Side-chain replacements in an antibody Fv against a Synechococcus DUF1330 protein

The starting design was an antibody Fv sitting on a helical stretch and neighbouring loops of a DUF1330 domain-containing protein from an unclassified Synechococcus. All the structures and binding outcomes here were computed, and none was measured.

Target sequence: MAKGYWNVAGSITNPEGMGAYLTAAQPYLAKCGARFLCRDLQTDVREGTAGHLTVIIEFESLAAAQAAYEAPEYQEMLKLRQPHSDVSLSIIEEGDHAGH

Starting design: VH: QVQLVQSGAEVKKPGASVKVSCKASGYTLTDYFIHWVRQAPGQGLEWMGYISPLFATSKYNEKFRGKATMTSDTSASTAYMELSSLRSDDTAVYYCARTGIMAYAMDYWGQGTTVTVSS VL: DIVMTQSPSTLSASVGDRVTITCKASQDIDDDLAWYQQKPGKAPKLLISDADTLQSGVPSRFSGSGSGTEFTLTISSLQPDDFATYFCQQYNTLPKTFGQGTKLEIK

Co-folded model of the target and the binder:
């Protein structure tokens, strides 16, 4: 089954404010069957404004990745991190979906 | 046991720079923040800023922006603070201290590093 | 910046005395206050966190109280080992700030 991913790029603007999110999110993501595929704290940005943090989180499927984000429990956790970070989160499916 | 061990005393001339190290042991460096606090001779304590080793991100007291640069090396379990363009009024003891991600009192301190700036 | 004002600046007391040191914040900091003890030539040592929480290994004669803008550190029965300088510190709002210190001298 094709995997799903959270593709996160951005910056942490207030590290001390992130504690509540980290404490809640780690057990939640483990419960969702997620694993950190990549976690780069000093992203080598060559073009654009990606920020210093890049995280790729793998889920068992696209549907699992979407459900983990849409769940009411995670939507409350967003409120814990958004004041202290500036991130772009997108959800993608494994494979080449642009054709050959 | 938790321990923060700082590099040794430094004597510098005005205009030079110095890099103070703070080696952590007995805990995982990325689980905590590292703060830097200075104490000029006979004076009180002054907070300079902190680094999050987990996020490789620092927050500075605006007084020290441009003077201090805080970094970390997770593989060496060490935090660093570099002071640039040293002046005689930068003469002080510099401490590192840690805080947790939810508990913000400084529960462990390094022994301090004396930096003396004289011509 | 939040100004932390300690009083008194110097306190002379005898072994066995009950002593109280106060710390006033220039604005409401909830209970985001720590107390530290510093002896000459040594790093500060955490005594109290969150205004009233005694740190592990700190003798029970130390206690803290207060919230908002006024805080106290109390030593219920002063011991010779308690001769030191004491600092309060707020961590509610950046920059974090310390009080100017109270030097406790034993008569």
């Amino acid at each position: 089954m094709a995997k799903g991913y959270w593709n996160v790029a951005g910056s942490i603007t207030n590290p001390e404010g992130m504690g509540a999110y980290l404490t809640a999110a780690q057990p939640y993501l483990a419960k969702c069957g997620a694993r950190f595929l990549c976690r780069d704290l000093q992203t080598d940005v060559r073009e654009g404004t990606a920020g210093h943090l890049t995280v790729i989180i793998e889920f068992e499927s696209l549907a699992a990745a979407q459900a983990a984000y849409e769940a009411p429990e995670y939507q409350e956790m967003l409120k814990l991190r958004q004041p202290h970070s500036d991130v772009s989160l997108s959800i993608i499916e494994e494979g080449d979906h642009a054709g050959h | 046991q938790v321990q923060l061990v700082q590099s040794g005393a430094e004597v510098k001339k005005p205009g030079a720079s110095v890099k103070v190290s703070c080696k952590a042991s007995g805990y995982t460096l990325t689980d905590y923040f590292i703060h830097w606090v200075r104490q000029a001779p006979g004076q009180g304590l002054e907070w300079m800023g902190y680094i999050s080793p987990l996020f490789a991100t620092s927050k500075y007291n605006e007084k020290f922006r441009g003077k201090a640069t805080m970094t970390s090396d997770t593989s060496a379990s060490t935090a660093y603070m570099e002071l640039s363009s040293l002046r005689s009024d930068d003469t002080a003891v510099y401490y590192c201290a840690r805080t947790g991600i939810m508990a913000y009192a400084m529960d462990y301190w390094g022994q301090g590093t004396t930096v003396t700036v004289s011509s | 910046d939040i100004v932390m004002t300690q009083s008194p600046s110097t306190l002379s007391a005898s072994v066995g005395d009950r002593v109280t040191i106060t710390c006033k914040a220039s604005q409401d900091i909830d209970d985001d206050l720590a107390w530290y003890q510093q002896k000459p030539g040594k790093a500060p040592k955490l005594l109290i966190s969150d205004a009233d929480t005694l740190q592990s290994g700190v003798p029970s004669r130390f206690s803290g109280s207060g919230s908002g803008t006024e805080f106290t550190l109390t030593i219920s029965s002063l011991q010779p080992d308690d001769f030191a300088t004491y600092f309060c510190q707020q961590y509610n709002t950046l920059p974090k700030t310390f009080g100017q210190g109270t030097k406790l001298e034993i008569k």

Numbering is sequential along each chain, and antibody residues are marked heavy or light. The interface centred on target P15 and E16. Heavy F33 and Y50 lay against both, heavy Y104 touched the glutamate, and light K96 formed a salt bridge with it. CDR-H2 covered the proline and nearby hydrophobic side chains, while CDR-H3 reached target G19 and A20.

The first step was heavy I101L in CDR-H3, where the isoleucine rested on target G19. Computed binding stayed about the same, and the start was retained. The leucine only grazed target E16 and G19, so moving the side chain's branch point apparently offered little in this setting.

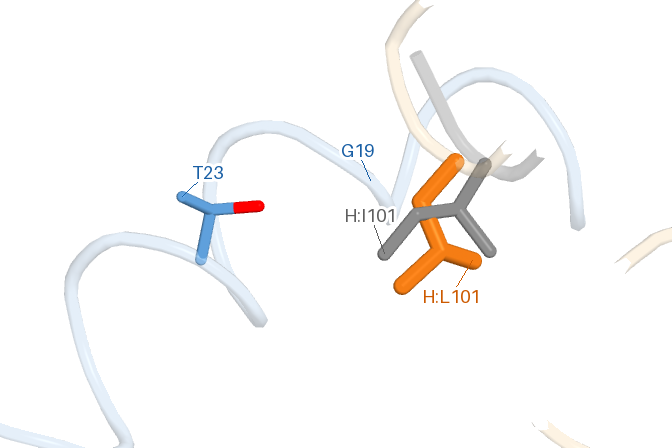
Heavy I101L near target G19 and T23, with the old side chain gray, the new one orange and target residues blue. Throughout, dashed lines are the polar contacts of just the one model drawn; the text follows the consensus of the predictions, so the two can differ.

Next came heavy K59R + light L94R. The heavy lysine hydrogen-bonded to the backbone of target T13 and lay against P15, while the light leucine just brushed target E16. The pair was predicted to diminish binding sharply and was dropped. No reliable pose emerged. Two bulky, charged groups may have crowded the interface, but neither can be blamed individually.

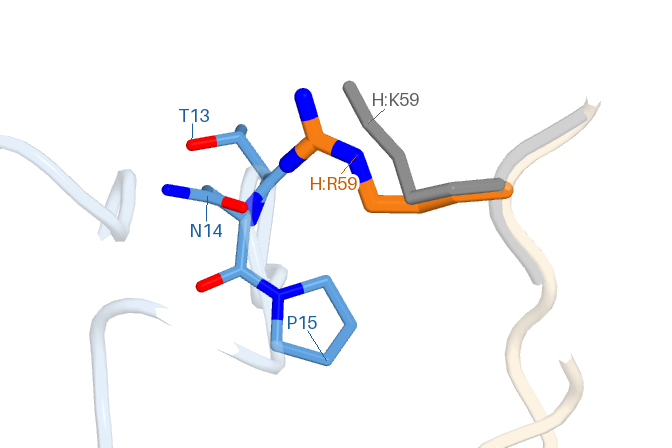
Heavy K59R laid onto the earlier design's pose, beside target T13, N14 and P15.

Heavy Y50N replaced a CDR-H2 tyrosine that contacted target P15 and E16 and hydrogen-bonded to the latter's backbone. Computed binding went down, so the tyrosine stayed. The variant could not be placed with confidence, but asparagine is probably too short to supply both the ring's packing and the hydroxyl's reach.

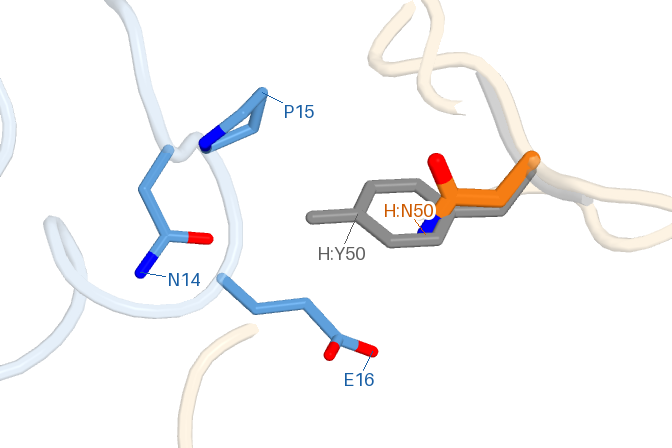
Heavy Y50N superimposed on the earlier pose, with target N14, P15 and E16.

Heavy F33K put lysine in place of the CDR-H1 ring lying on target P15 and E16. This variant was expected to be a much weaker binder and was set aside. Its pose was uncertain. A positive charge might seem a natural partner for the glutamate, but a flexible lysine likely could not replace a flat, nonpolar surface against the proline.

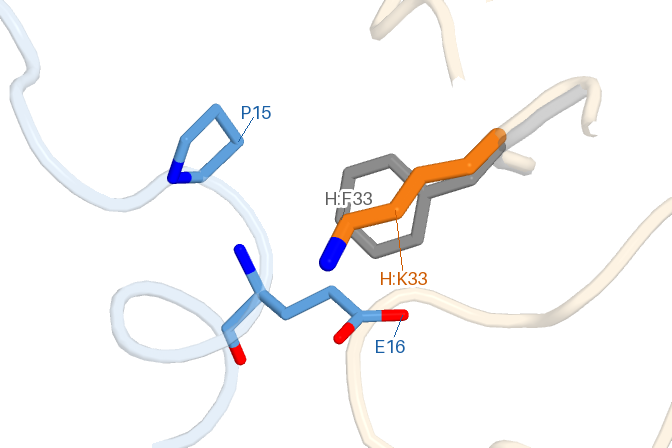
Heavy F33K overlaid on the earlier pose, with target P15 and E16.

Heavy T57I changed a CDR-H2 threonine that touched target P15 and hydrogen-bonded to target H52. It was predicted to boost binding, and the variant became the best design so far. Isoleucine gave up the hydrogen bond but packed against target I12, P15 and H52, and heavy L54 gained contact with target L41. A larger nonpolar side chain, still beta-branched, seems to have suited this hydrophobic patch better than a hydroxyl.

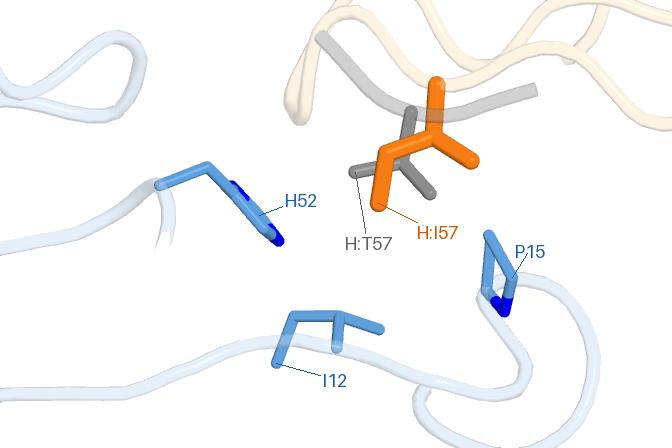
Heavy T57I with target I12, P15 and H52.

On that background came heavy F33N + Y104R. The phenylalanine covered target P15 and E16, and the CDR-H3 tyrosine lay against target E16 and bonded to its backbone. Computed binding fell, and both rings were retained. The asparagine hardly reached target E16, although the arginine still packed there. Heavy H35 gained a hydrogen bond to that glutamate, and heavy A56 lost contact with target Q42. Lost aromatic packing is a plausible cause, though the two replacements were not separated.

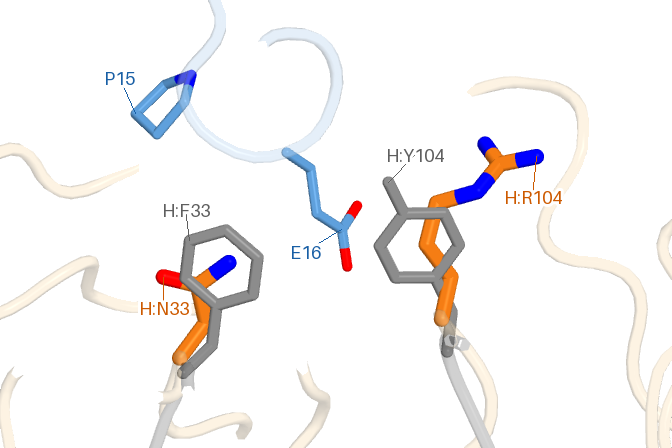
Heavy F33N + Y104R with target P15 and E16.

Heavy Y32S + A103G shrank residues in CDR-H1 and CDR-H3, neither of which touched the target consistently. The result was expected to be a stronger binder, and both replacements were carried forward. The new residues made no steady contact either, but heavy M102 now reached target T23. Direct contacts at the replaced positions do not explain the gain; one or both changes may have let the loops settle differently.

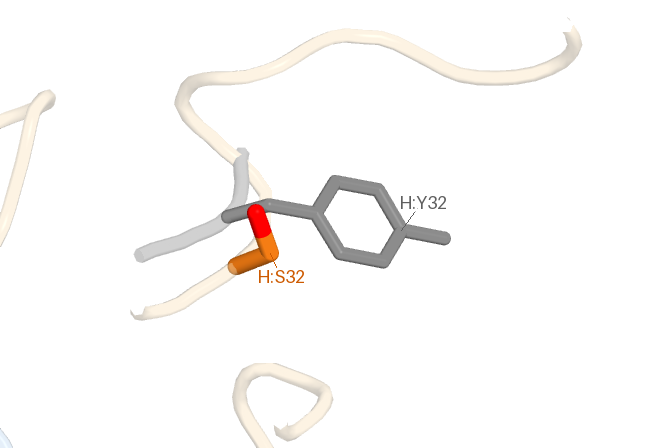
Heavy Y32S, with no target residue near enough to be drawn.

The following step, heavy F55M, exchanged the CDR-H2 phenylalanine resting on target I12, P15 and L22. Computed binding dropped steeply, leaving the best design so far unchanged. Methionine kept target I12 and P15 but missed L22, and heavy S52 came away from the proline. The patch probably needed the breadth and rigidity of a ring as well as hydrophobicity.

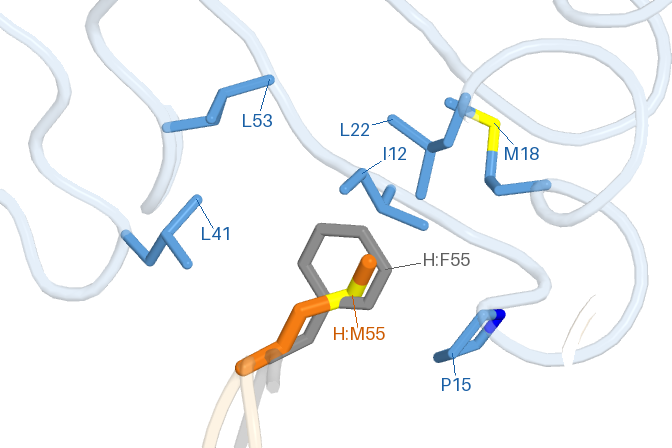
Heavy F55M among target I12, P15, M18, L22, L41 and L53.

Heavy Y50F + K59Y altered two residues that hydrogen-bonded to the target backbone: the tyrosine at E16, which it also packed against, and the lysine at T13. The combination was predicted to diminish binding greatly and was not kept. Phenylalanine still lay against target E16 but had no hydroxyl to bond with, and the new tyrosine found no lasting contact. Losing both backbone bonds could explain the result, though the share of each is unknown.

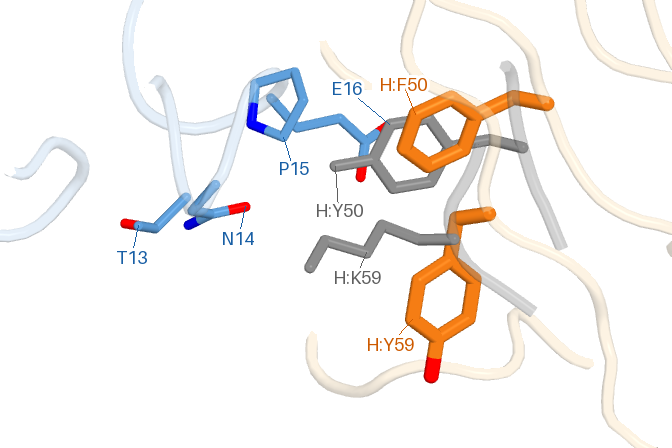
Heavy Y50F + K59Y with target T13, N14, P15 and E16.

Heavy I101L was then tried in a design carrying heavy Y32S + T57I + A103G, where the isoleucine only skimmed target G19 and T23. Computed binding went up, making this the best design so far. Leucine packed against target G19, and its backbone hydrogen-bonded to that of target A20. Heavy L54 picked up target L22, heavy K59 met target P15, and heavy T99 bonded to target E16, while heavy Y104 lost its bond to that residue's backbone. Glycine leaves a helix surface open to close approach, and the intervening replacements may have let CDR-H3 take advantage of it. That would explain why the same leucine made little difference earlier.

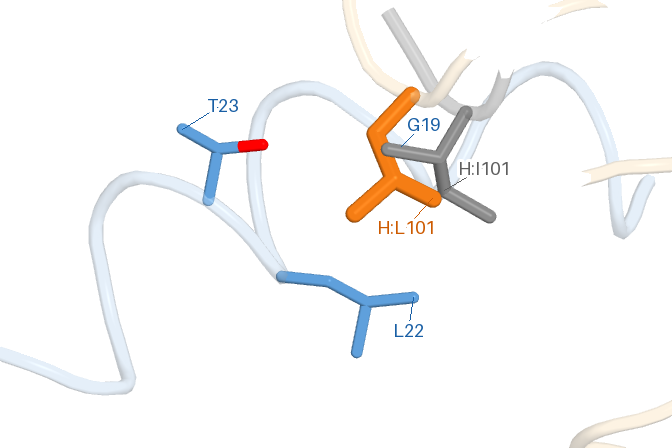
Heavy I101L with target G19, L22 and T23.

Heavy M102E changed the adjacent methionine, which lay on target A20 and T23. Predicted binding was essentially unchanged, and methionine stayed. Glutamate touched and hydrogen-bonded to target T23 but no longer covered A20, so the polar gain may have roughly offset the lost packing.

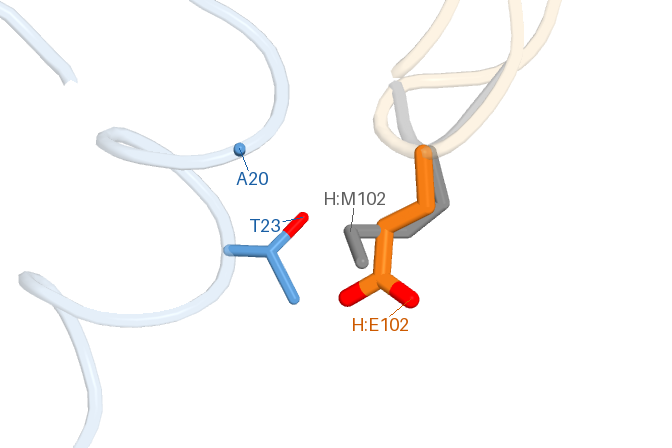
Heavy M102E beside target A20 and T23.

Heavy M102L replaced the same methionine, again starting from its contacts with target A20 and T23. Computed binding held about level, and the replacement was not adopted. Leucine packed only against target T23. Together with the glutamate result, this suggested a tolerant position where contact with target A20 mattered little.

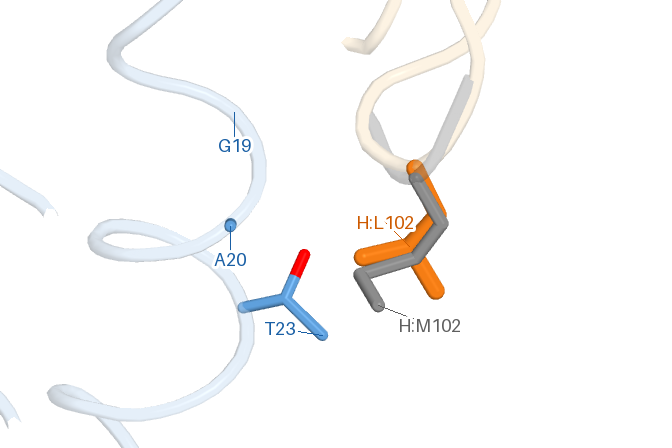
Heavy M102L beside target G19, A20 and T23.

Heavy F55M came up again, with the phenylalanine now touching target I12, P15, M18 and L22. The variant was expected to be a far weaker binder and was discarded. Methionine reached the same residues this time, although heavy S52 again lost target P15. Missing target L22 therefore could not account for both results. More likely, the ring filled the patch more snugly and helped hold CDR-H2 against the proline.

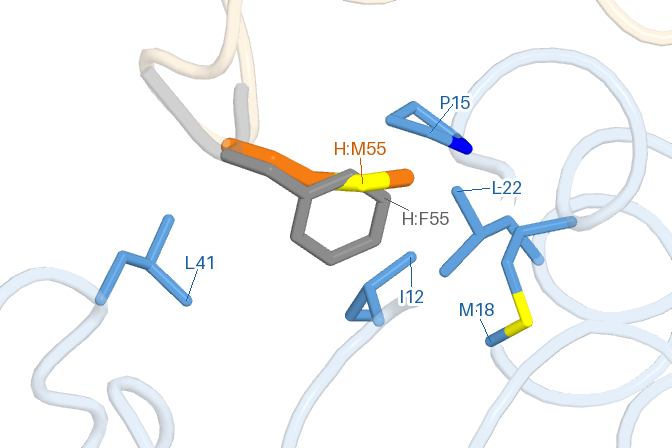
Heavy F55M among target I12, P15, M18, L22 and L41.

Heavy L101N swapped the leucine that sat on target G19 and shared a backbone hydrogen bond with target A20. It was predicted to diminish binding, so leucine remained. Asparagine preserved both interactions, so the contacts alone do not explain the loss. Burying a polar amide may have cost more than burying a similarly shaped hydrocarbon.

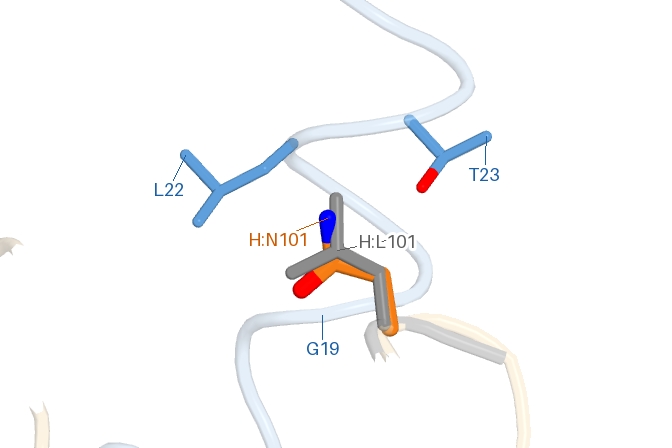
Heavy L101N with target G19, L22 and T23.

Heavy F33E placed an acid where the ring met target P15 and E16. Computed binding went far down, and phenylalanine was kept. There was no dependable pose to inspect. Repulsion from target E16 may have contributed, but lysine also fared badly here, so loss of the ring is the simpler shared explanation.

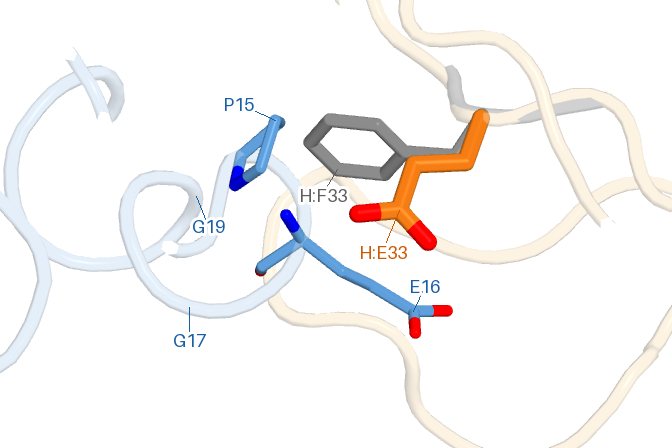
Heavy F33E laid onto the earlier pose, with target P15, E16, G17 and G19.

The best design overall carried heavy Y32S + T57I + I101L + A103G. It was expected to be a much stronger binder than the start, and its interface was modelled with moderate confidence.

Final design: VH: QVQLVQSGAEVKKPGASVKVSCKASGYTLTDSFIHWVRQAPGQGLEWMGYISPLFAISKYNEKFRGKATMTSDTSASTAYMELSSLRSDDTAVYYCARTGLMGYAMDYWGQGTTVTVSS VL: DIVMTQSPSTLSASVGDRVTITCKASQDIDDDLAWYQQKPGKAPKLLISDADTLQSGVPSRFSGSGSGTEFTLTISSLQPDDFATYFCQQYNTLPKTFGQGTKLEIK

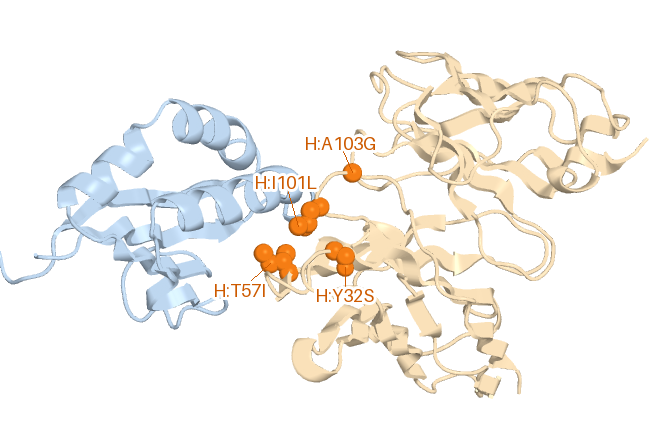
The whole final complex, with the target pale blue, the binder pale orange and side chains that differ from the start as orange spheres.

For this target, the predictions favor aromatic and hydrophobic packing around target P15: phenylalanine at heavy 33 and 55, tyrosine at heavy 50 and isoleucine at heavy 57. They also favor keeping the hydrogen bonds from heavy Y50 and K59 to the target backbone. In the final model, target E16 was held by heavy H35, T99 and Y104 and by light K96, though none of these was changed alone.

Over target G19, the predictions favor leucine at heavy 101, provided it comes with the other retained replacements, which included small residues at heavy 32 and 103. Heavy 102 accepted methionine, leucine or glutamate about equally. The changes to avoid, by these predictions, are either charge at heavy 33, methionine at heavy 55, asparagine at heavy 50 or 101, and the paired replacements that removed heavy K59 or Y104.